The target is a subtilisin inhibitor domain-containing protein from Nocardiopsis, and the sequence shown may be just one domain of it.

Target sequence: MRKRSLASALAAFALAGGLVPASAAPATAGAPDNIPKRPTAVLHFFRGDGQAALMGKASVARDYVGRLTCGPAGGDHPDAKEACKAIREASGRLEDIPPRKGTCTLEYRPVPMEVFGVWEGEAVHHARTFGNPCLVGVEAAGVFNF

The site lies across strands bearing the target's Val42, His44, Phe46, Tyr64 and Phe116, along with charged residues such as Arg47, Arg62, Asp63 and Arg67. Loops around Arg38, Asp76 and the terminal Phe146 complete it. The binder is an antibody Fv, numbered sequentially along each chain. Its residues are marked VH or VL, and residues without a chain label belong to the target.

Starting design: VH: QVQLVQSGAEVKKPGSSVKVSCKASGYTISDDAIHWVRQAPGQGLEWIGYIILMLNIIEYNQKFKDKATITADESTNTAYMELSSLRSEDTAVYYCARLDYGFDYWGQGTLVTVSS VL: DIQMTQSPSTLSASVGDRVTITCSASSSVKYIHWYQQKPGKAPKLLIYTTSKLESGVPARFSGSGSGTEFTLTISSLQPDDFATYYCHQGFRTPQTFGQGTKVEVK

The predicted pose of the binder on its target:
């Protein structure tokens, strides 16, 4: 989970022999006819199979959880503004977001999650397994809690 | 304003294919998940799958994995769904929809009729 | 797969009636969405994340529930409310809808 290379995330985006930094072109001519200004960050969240993870098996199923946008804050996240603030305070590094206050049980019901997207021109790919659903709301300041 | 405009109705023979388009305006589709949903005559709604173009991620309902092919073109801001090997049970209205919490914007629907 | 079961399938009501539609999930989901559909038209989002009204939806619509049991309520039915209603979960792939509830004139 830790130390996944940006090359893996970039490989998911491009097979055409160009090494285009994600930061190079958010303002490109892909925005026709009075389209509102694009967010500076777009992050898509996925949830893996907690049952498979509990049994020590590789998960092949992946549920789409939702989208978070920042600059402006929006998307599917119920607390988009606070989520964006937490990510910004961690300089766009989702692994560095501290937990917020909250009390959860010690029950182990793993919730594997992945995030793909762009934060201020930089590709983001982060995978993380929370110990139970309550911890999704506490760890990483609830950024993963759609 | 956000709008999804689909291609017109199609009448097809069994065994042929059809490609339905969904052109977006008022936002850039590559940032979103664009979903496809069908409704057979007199029936409920069935989810087919989605594309997130910026990530090149495409996911299908297992039921439609060998039937539908979802693509998108950023330069024209248009999503597509192709249905192959058409059969009479593929007769339905096919919708594209944007996911933003729920499906907040829908195309007007494209009726595909498959008849001998 | 999570199956969504609506009750009733058909409901006859008069203008001014309080209408309640239930949606049961075969396993727990975090939230659901509700749609209204009129003949020949695309579905229209009414309520998202169980209880939040989509912009432009009248306050007579409300949603509630958690876990496996969810409810859509119309506090005082209006002529514009005769339609088919669907619940929807996007928590697990494949995303699924209830079979629909037709609200028709008594």
């Amino acid at each position: 989970m830790r130390k996944r290379s940006l090359a893996s995330a970039l490989a998911a985006f491009a097979l055409a022999g160009g090494l285009v930094p994600a930061s190079a072109a958010p303002a490109t001519a892909g925005a026709p006819d009075n389209i509102p200004k694009r967010p500076t960050a777009v992050l898509h969240f996925f949830r893996g199979d907690g049952q498979a993870a509990l049994m020590g098996k590789a998960s092949v199923a992946r549920d789409y959880v939702g989208r978070l946008t920042c600059g402006p804050a929006g998307g599917d996240h119920p607390d988009a503004k606070e989520a964006c603030k937490a990510i910004r305070e961690a300089s766009g590094r989702l692994e560095d977001i501290p937990p917020r206050k909250g009390t959860c049980t010690l029950e182990y019901r793993p919730v594997p999650m992945e995030v793909f997207g762009v934060w201020e021109g930089e590709a983001v790919h982060h995978a993380r397994t929370f110990g139970n659903p309550c911890l999704v709301g506490v760890e990483a300041a609830g950024v993963f809690n759609f | 304003q956000v709008q999804l405009v689909q291609s017109g109705a199609e009448v097809k023979k069994p065994g042929s294919s059809v490609k339905v388009s969904c052109k977006a305006s008022g936002y850039t589709i590559s940032d979103d998940a664009i979903h496809w949903v069908r409704q057979a005559p007199g029936q409920g709604l069935e989810w087919i799958g989605y594309i997130i173009l910026m990530l090149n991620i495409i996911e299908y309902n297992q039921k439609f994995k060998d039937k539908a092919t979802i693509t998108a073109d950023e330069s024209t801001n248009t999503a597509y769904m192709e249905l192959s090997s058409l059969r009479s049970e593929d007769t339905a209205v096919y919708y594209c929809a944007r996911l933003d919490y729920g499906f907040d914007y829908w195309g007007q629907g494209t009726l595909v009729t498959v008849s001998s | 797969d999570i199956q969504m079961t609506q009750s009733p399938s058909t409901l006859s009501a008069s203008v001014g009636d309080r209408v309640t539609i239930t949606c049961s999930a075969s396993s727990s989901v975090k939230y659901i969405h509700w749609y209204q559909q009129k003949p020949g038209k695309a579905p229209k989002l009414l309520i998202y994340t169980t209880s939040k009204l989509e912009s432009g939806v009248p306050a007579r619509f409300s949603g509630s529930g958690s876990g496996t049991e969810f409810t859509l309520t119309i506090s005082s039915l209006q002529p514009d409310d005769f339609a088919t209603y669907y619940c929807h979960q996007g928590f697990r792939t494949p995303q699924t809808f209830g079979q629909g509830t037709k609200v028709e004139v008594k």

All structures and binding changes described here are computed, and none has been confirmed by measurement.

## VL Thr93Gln

In CDR-L3, VL Thr93 hydrogen-bonds to the target's Asp63 through both its backbone and its side chain. What does Thr93Gln do to affinity?

It lowers predicted affinity sharply, and the mutant has no reliable docked position. Glutamine can also form hydrogen bonds, but its longer side chain probably cannot put a polar group where the compact threonine holds its hydroxyl. The starting design stays.

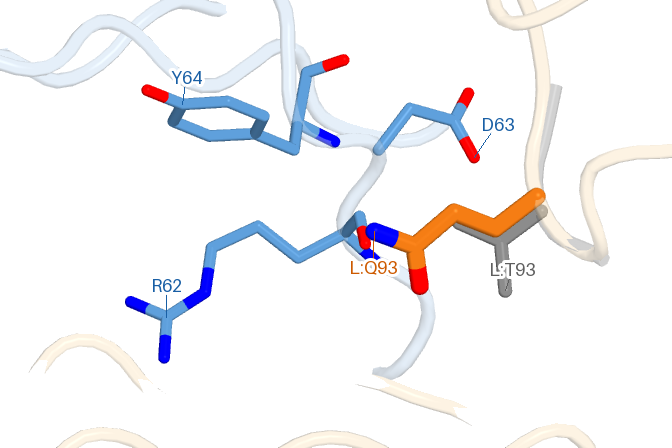
VL Thr93Gln is laid onto the earlier pose near Arg62, Asp63 and Tyr64, with the old side chain gray, the new one orange and the target's residues blue. The close-ups each come from a single predicted structure, whose polar contacts are dashed; the text goes by what most predictions agree on, which may be fewer bonds.

## VL Arg92Asn

Next door, VL Arg92 forms a salt bridge with Asp63 while lying close to the like charge of Arg47. Would the Arg92Asn mutant hurt the binder's grip?

Yes, predicted binding is far weaker, and how the mutant would sit is uncertain. A short, neutral asparagine would remove any repulsion from Arg47, but also the salt bridge, which appears to matter more. VL Arg92 is kept.

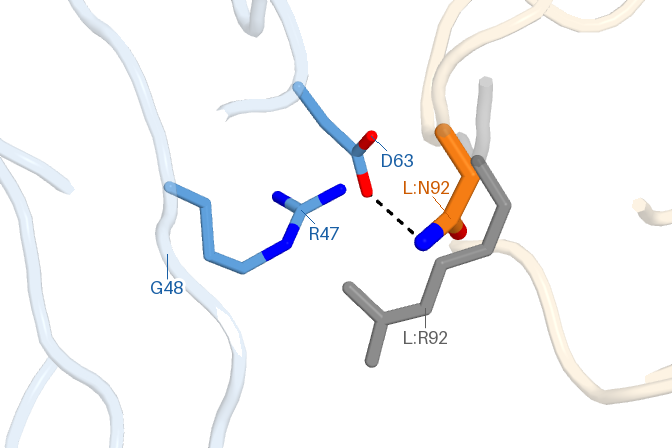
VL Arg92Asn is shown with the target's Arg47, Gly48 and Asp63.

## VH Leu99Asp

VH Leu99, in CDR-H3, rests against the target's Tyr64. Is the Leu99Asp mutant better, worse or the same as the best design so far?

It is predicted to be far worse, with no convincing bound arrangement. A carboxylate is costly to pull out of water, and an aromatic ring likely offers it little in return. The starting design remains the best so far.

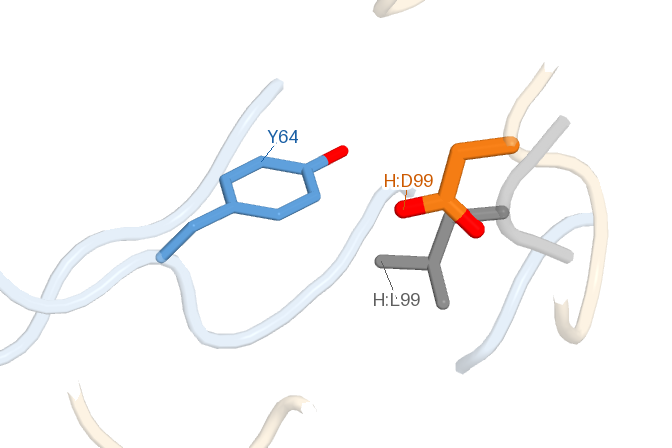
VH Leu99Asp is shown beside the target's Tyr64.

## VH Ile57Arg

In CDR-H2, VH Ile57 lies against Phe46. What is the verdict on Ile57Arg: a help, a hindrance or neither?

It is a large help to predicted binding. Arginine keeps the Phe46 contact and adds a hydrogen bond to the backbone of Ala61. Its hydrocarbon stem can plausibly stand in for isoleucine while its polar tip reaches a new partner.

The binder also shifts, so the gain may not be wholly local. VH Leu55 now meets Phe46, while VH Tyr50 leaves Tyr64, VH Tyr101 loses its bond to the His77 backbone, and VL Lys30 stops packing against Phe146. This mutant becomes the best design so far, and VH Arg57 is carried forward.

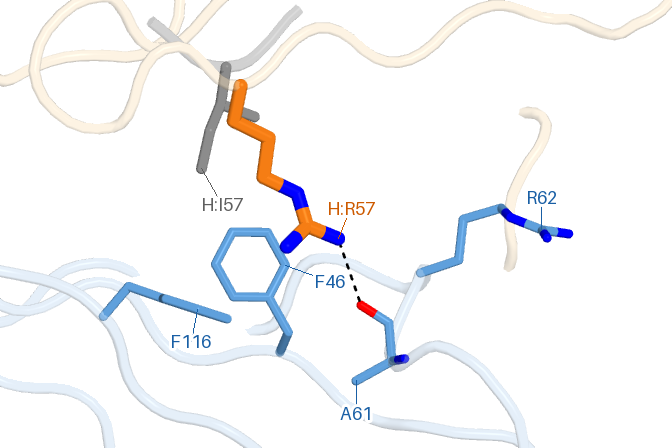
VH Ile57Arg is shown with the target's Phe46, Ala61, Arg62 and Phe116.

## VH Met54Glu

VH Met54, in the same loop, nestles against Val42, Gly117 and Val118. What happens to affinity when Met54Glu is introduced?

Predicted affinity falls steeply. Glutamate only grazes Val118, and although the binder moves and VH Tyr50 regains Tyr64, that does not make up the loss. This nonpolar patch seems to suit a flexible, greasy side chain much better than a charged one. The swap is dropped.

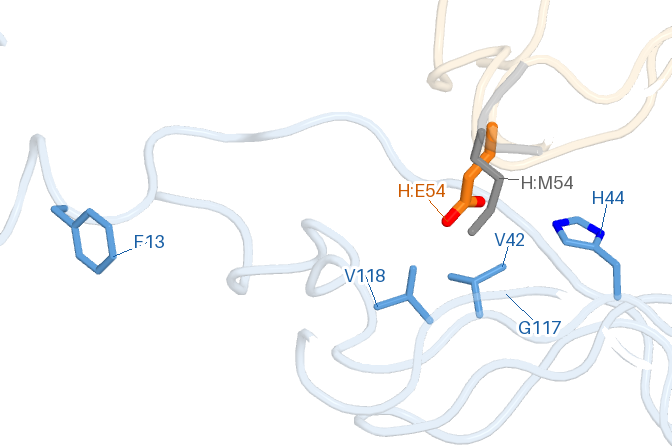
VH Met54Glu is shown with the target's Phe13, Val42, His44, Gly117 and Val118.

## VH Asp31Tyr

In the best design so far, VH Asp31 of CDR-H1 touches Val42 and hydrogen-bonds through its backbone to His44. What does Asp31Tyr do to affinity?

It lowers it, by the prediction. Tyrosine keeps both interactions and even adds a hydrogen bond to Arg38, so the contacts do not explain the decline. An added bond is no guarantee of a better design, and VH Asp31 stays.

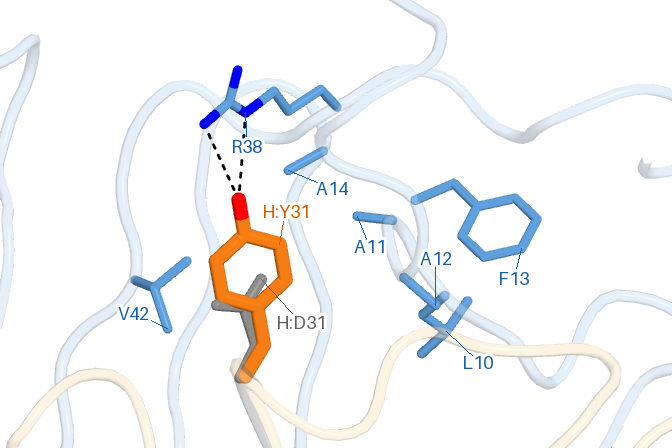
VH Asp31Tyr is shown with the target's Arg38, Val42 and the stretch from Leu10 to Ala14.

## VL Thr93Ala

VL Thr93 now touches Arg62 and hydrogen-bonds to its backbone, besides holding Asp63 through side chain and backbone. Would the Thr93Ala mutant hurt the binder's grip?

Yes, it is expected to weaken binding. Only the bond from the binder's backbone to Asp63 survives at this position. Since both alanine and the longer glutamine fare worse, the spot appears to favor a short side chain with a polar group. Threonine is retained.

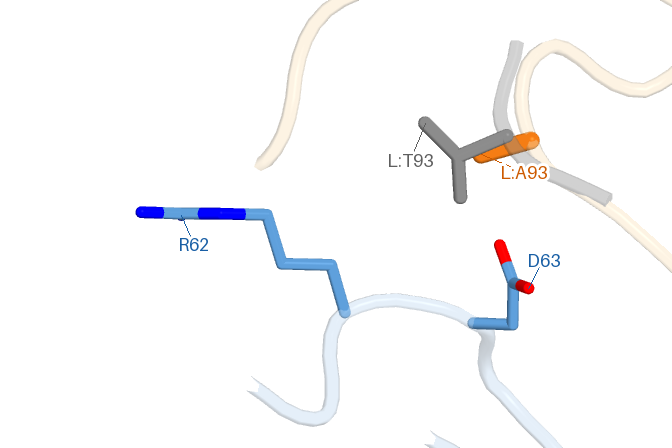
VL Thr93Ala is shown with the target's Arg62 and Asp63.

## VH Leu99Gln

VH Leu99 still leans on Tyr64. Is the Leu99Gln mutant better, worse or the same as the best design so far?

It is better in predicted binding. Glutamine keeps the Tyr64 contact, VH Ala33 and VH Tyr50 settle against that residue too, and VH Tyr101 recovers its bond to the His77 backbone. The gain may therefore come from better seating of the neighbors. Given the aspartate result, the position seems to accept polarity when the side chain is uncharged and long enough to pack. VH Gln99 joins VH Arg57 in the best design so far.

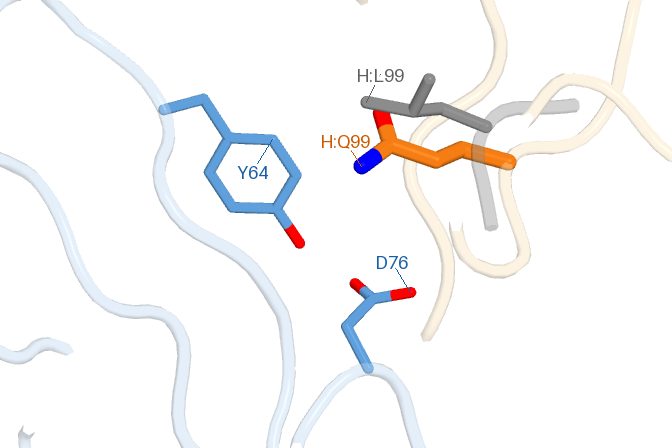
VH Leu99Gln is shown with the target's Tyr64 and Asp76.

## VH Asp32Glu

VH Asp32, in CDR-H1, forms a salt bridge with Arg67. Is Asp32Glu a help, a hindrance or neither?

Neither, really, as predicted binding is about the same. The binder shifts, and glutamate keeps the salt bridge while also lying against Arg67. Either acid seems able to serve this flexible partner. With no clear gain, the swap is not carried forward.

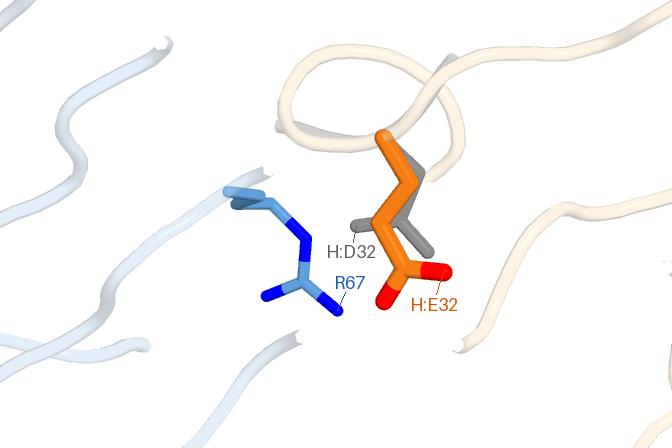
VH Asp32Glu is shown with the target's Arg67.

## VH Tyr50Lys

VH Tyr50, in CDR-H2, is among the residues gathered around Tyr64. What happens to affinity with Tyr50Lys?

Computed affinity drops a long way, and no dependable pose emerges. Lysine gives up a broad aromatic surface and brings a positive charge near Arg62, either of which could be responsible. The tyrosine stays.

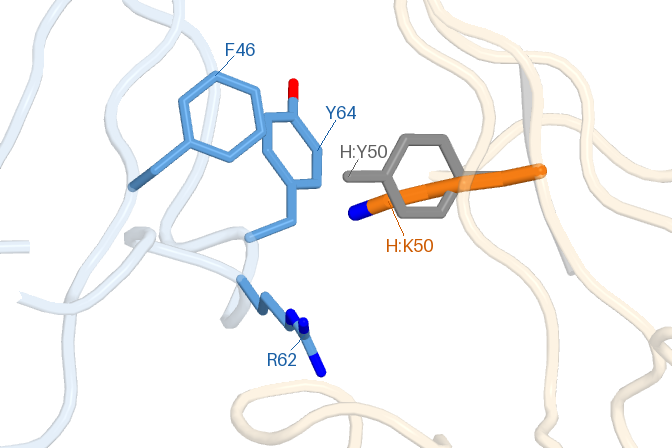
VH Tyr50Lys is laid onto the earlier pose with the target's Phe46, Arg62 and Tyr64.

## VL Lys30Ser

From CDR-L1, VL Lys30 hydrogen-bonds to Asn145 and to the backbone of Phe146, at the very end of the target chain. What does Lys30Ser do to affinity?

It lowers modelled affinity. The binder moves, and serine makes no lasting contact with the target. It is probably too short to span the gap that lysine bridges, so VL Lys30 is kept.

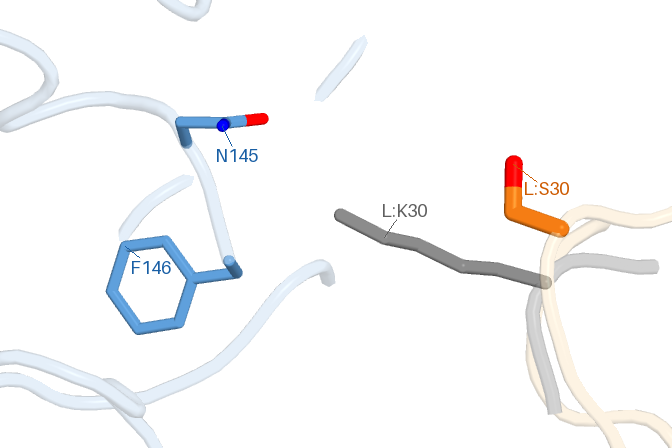
VL Lys30Ser is shown with the target's Asn145 and Phe146.

## VH Tyr101Gly

In CDR-H3, VH Tyr101 lies against Asp76 and bonds to it through its own backbone, while its hydroxyl reaches the backbones of Asp76 and His77. Would the Tyr101Gly mutant hurt the binder's grip?

Yes, the predicted grip weakens. Glycine retains just the backbone bond to Asp76. The pose changes and VH Asp100 finds a salt bridge with Arg67, but that apparently cannot replace the ring and hydroxyl. Glycine may also loosen the loop. The swap is set aside.

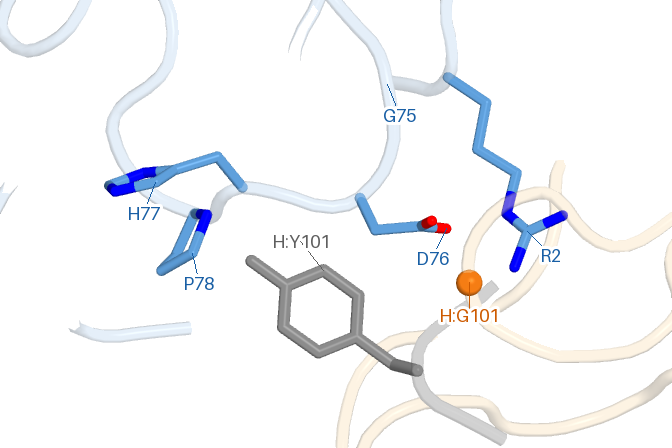
VH Tyr101Gly is shown with the target's Arg2, Gly75, Asp76, His77 and Pro78.

## VH Asp31Glu

In the current best design, VH Asp31 has a salt bridge with Arg38, alongside its Val42 contact and backbone bond to His44. Is the Asp31Glu mutant better, worse or the same?

It is about the same in predicted binding. The binder shifts and the salt bridge is lost, while the Val42 and His44 interactions persist. That particular bridge thus seems dispensable, though both acids fare better here than tyrosine. VH Asp31 remains.

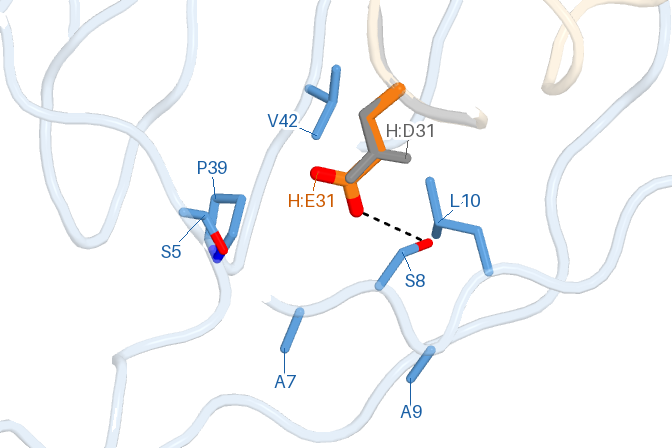
VH Asp31Glu is shown with the old binder laid onto the new pose, near the target's Ser5, Ala7 to Leu10, Pro39 and Val42.

## VH Ala33Glu

VH Ala33, in CDR-H1, sits against Tyr64. What is the verdict on Ala33Glu: a help, a hindrance or neither?

It is a major hindrance to predicted binding, leaving no trustworthy placement on the target. Glutamate likely forces both bulk and charge into a snug space beside the ring. Alanine is kept.

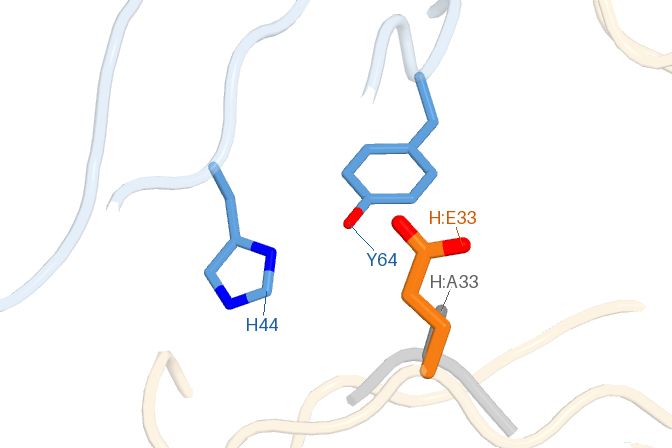
VH Ala33Glu is laid onto the earlier pose with the target's His44 and Tyr64.

## The resulting design

The best design overall carries VH Ile57Arg/Leu99Gln. It is predicted to bind far better than the start, and its interface is modelled with confidence.

Final design: VH: QVQLVQSGAEVKKPGSSVKVSCKASGYTISDDAIHWVRQAPGQGLEWIGYIILMLNRIEYNQKFKDKATITADESTNTAYMELSSLRSEDTAVYYCARQDYGFDYWGQGTLVTVSS VL: DIQMTQSPSTLSASVGDRVTITCSASSSVKYIHWYQQKPGKAPKLLIYTTSKLESGVPARFSGSGSGTEFTLTISSLQPDDFATYYCHQGFRTPQTFGQGTKVEVK

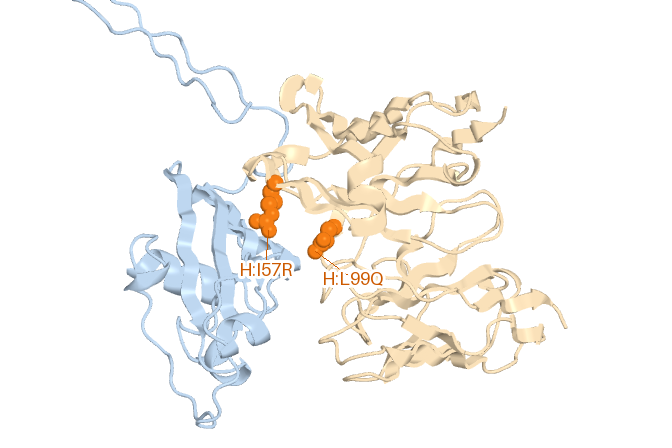
The whole final complex is shown with the target pale blue, the binder pale orange and the side chains that differ from the start as orange spheres.

## What this target wants

The predictions favor uncharged packing around Tyr64, with a small residue at VH 33, an aromatic one at VH 50 and glutamine at VH 99. On the neighboring strand surface, they favor nonpolar VH Met54 against Val42 and Val118, and VH Arg57, which both covers Phe46 and reaches the Ala61 backbone. VH Ile52 and VH Leu55 also pack here, though neither is tested.

Around this center, the favored side chains match their polar partners in reach and chemistry: VL Arg92 and VL Thr93 at Asp63, VL Lys30 at the target's tail, and VH Tyr101 at Asp76 and His77. Either aspartate or glutamate serves at VH 31 and VH 32.

The predictions argue against introducing charge at VH 33, 50, 54 or 99, placing tyrosine at VH 31, lengthening VL 93, or trimming away the side chains that reach Asp63, the Asp76 loop and the tail.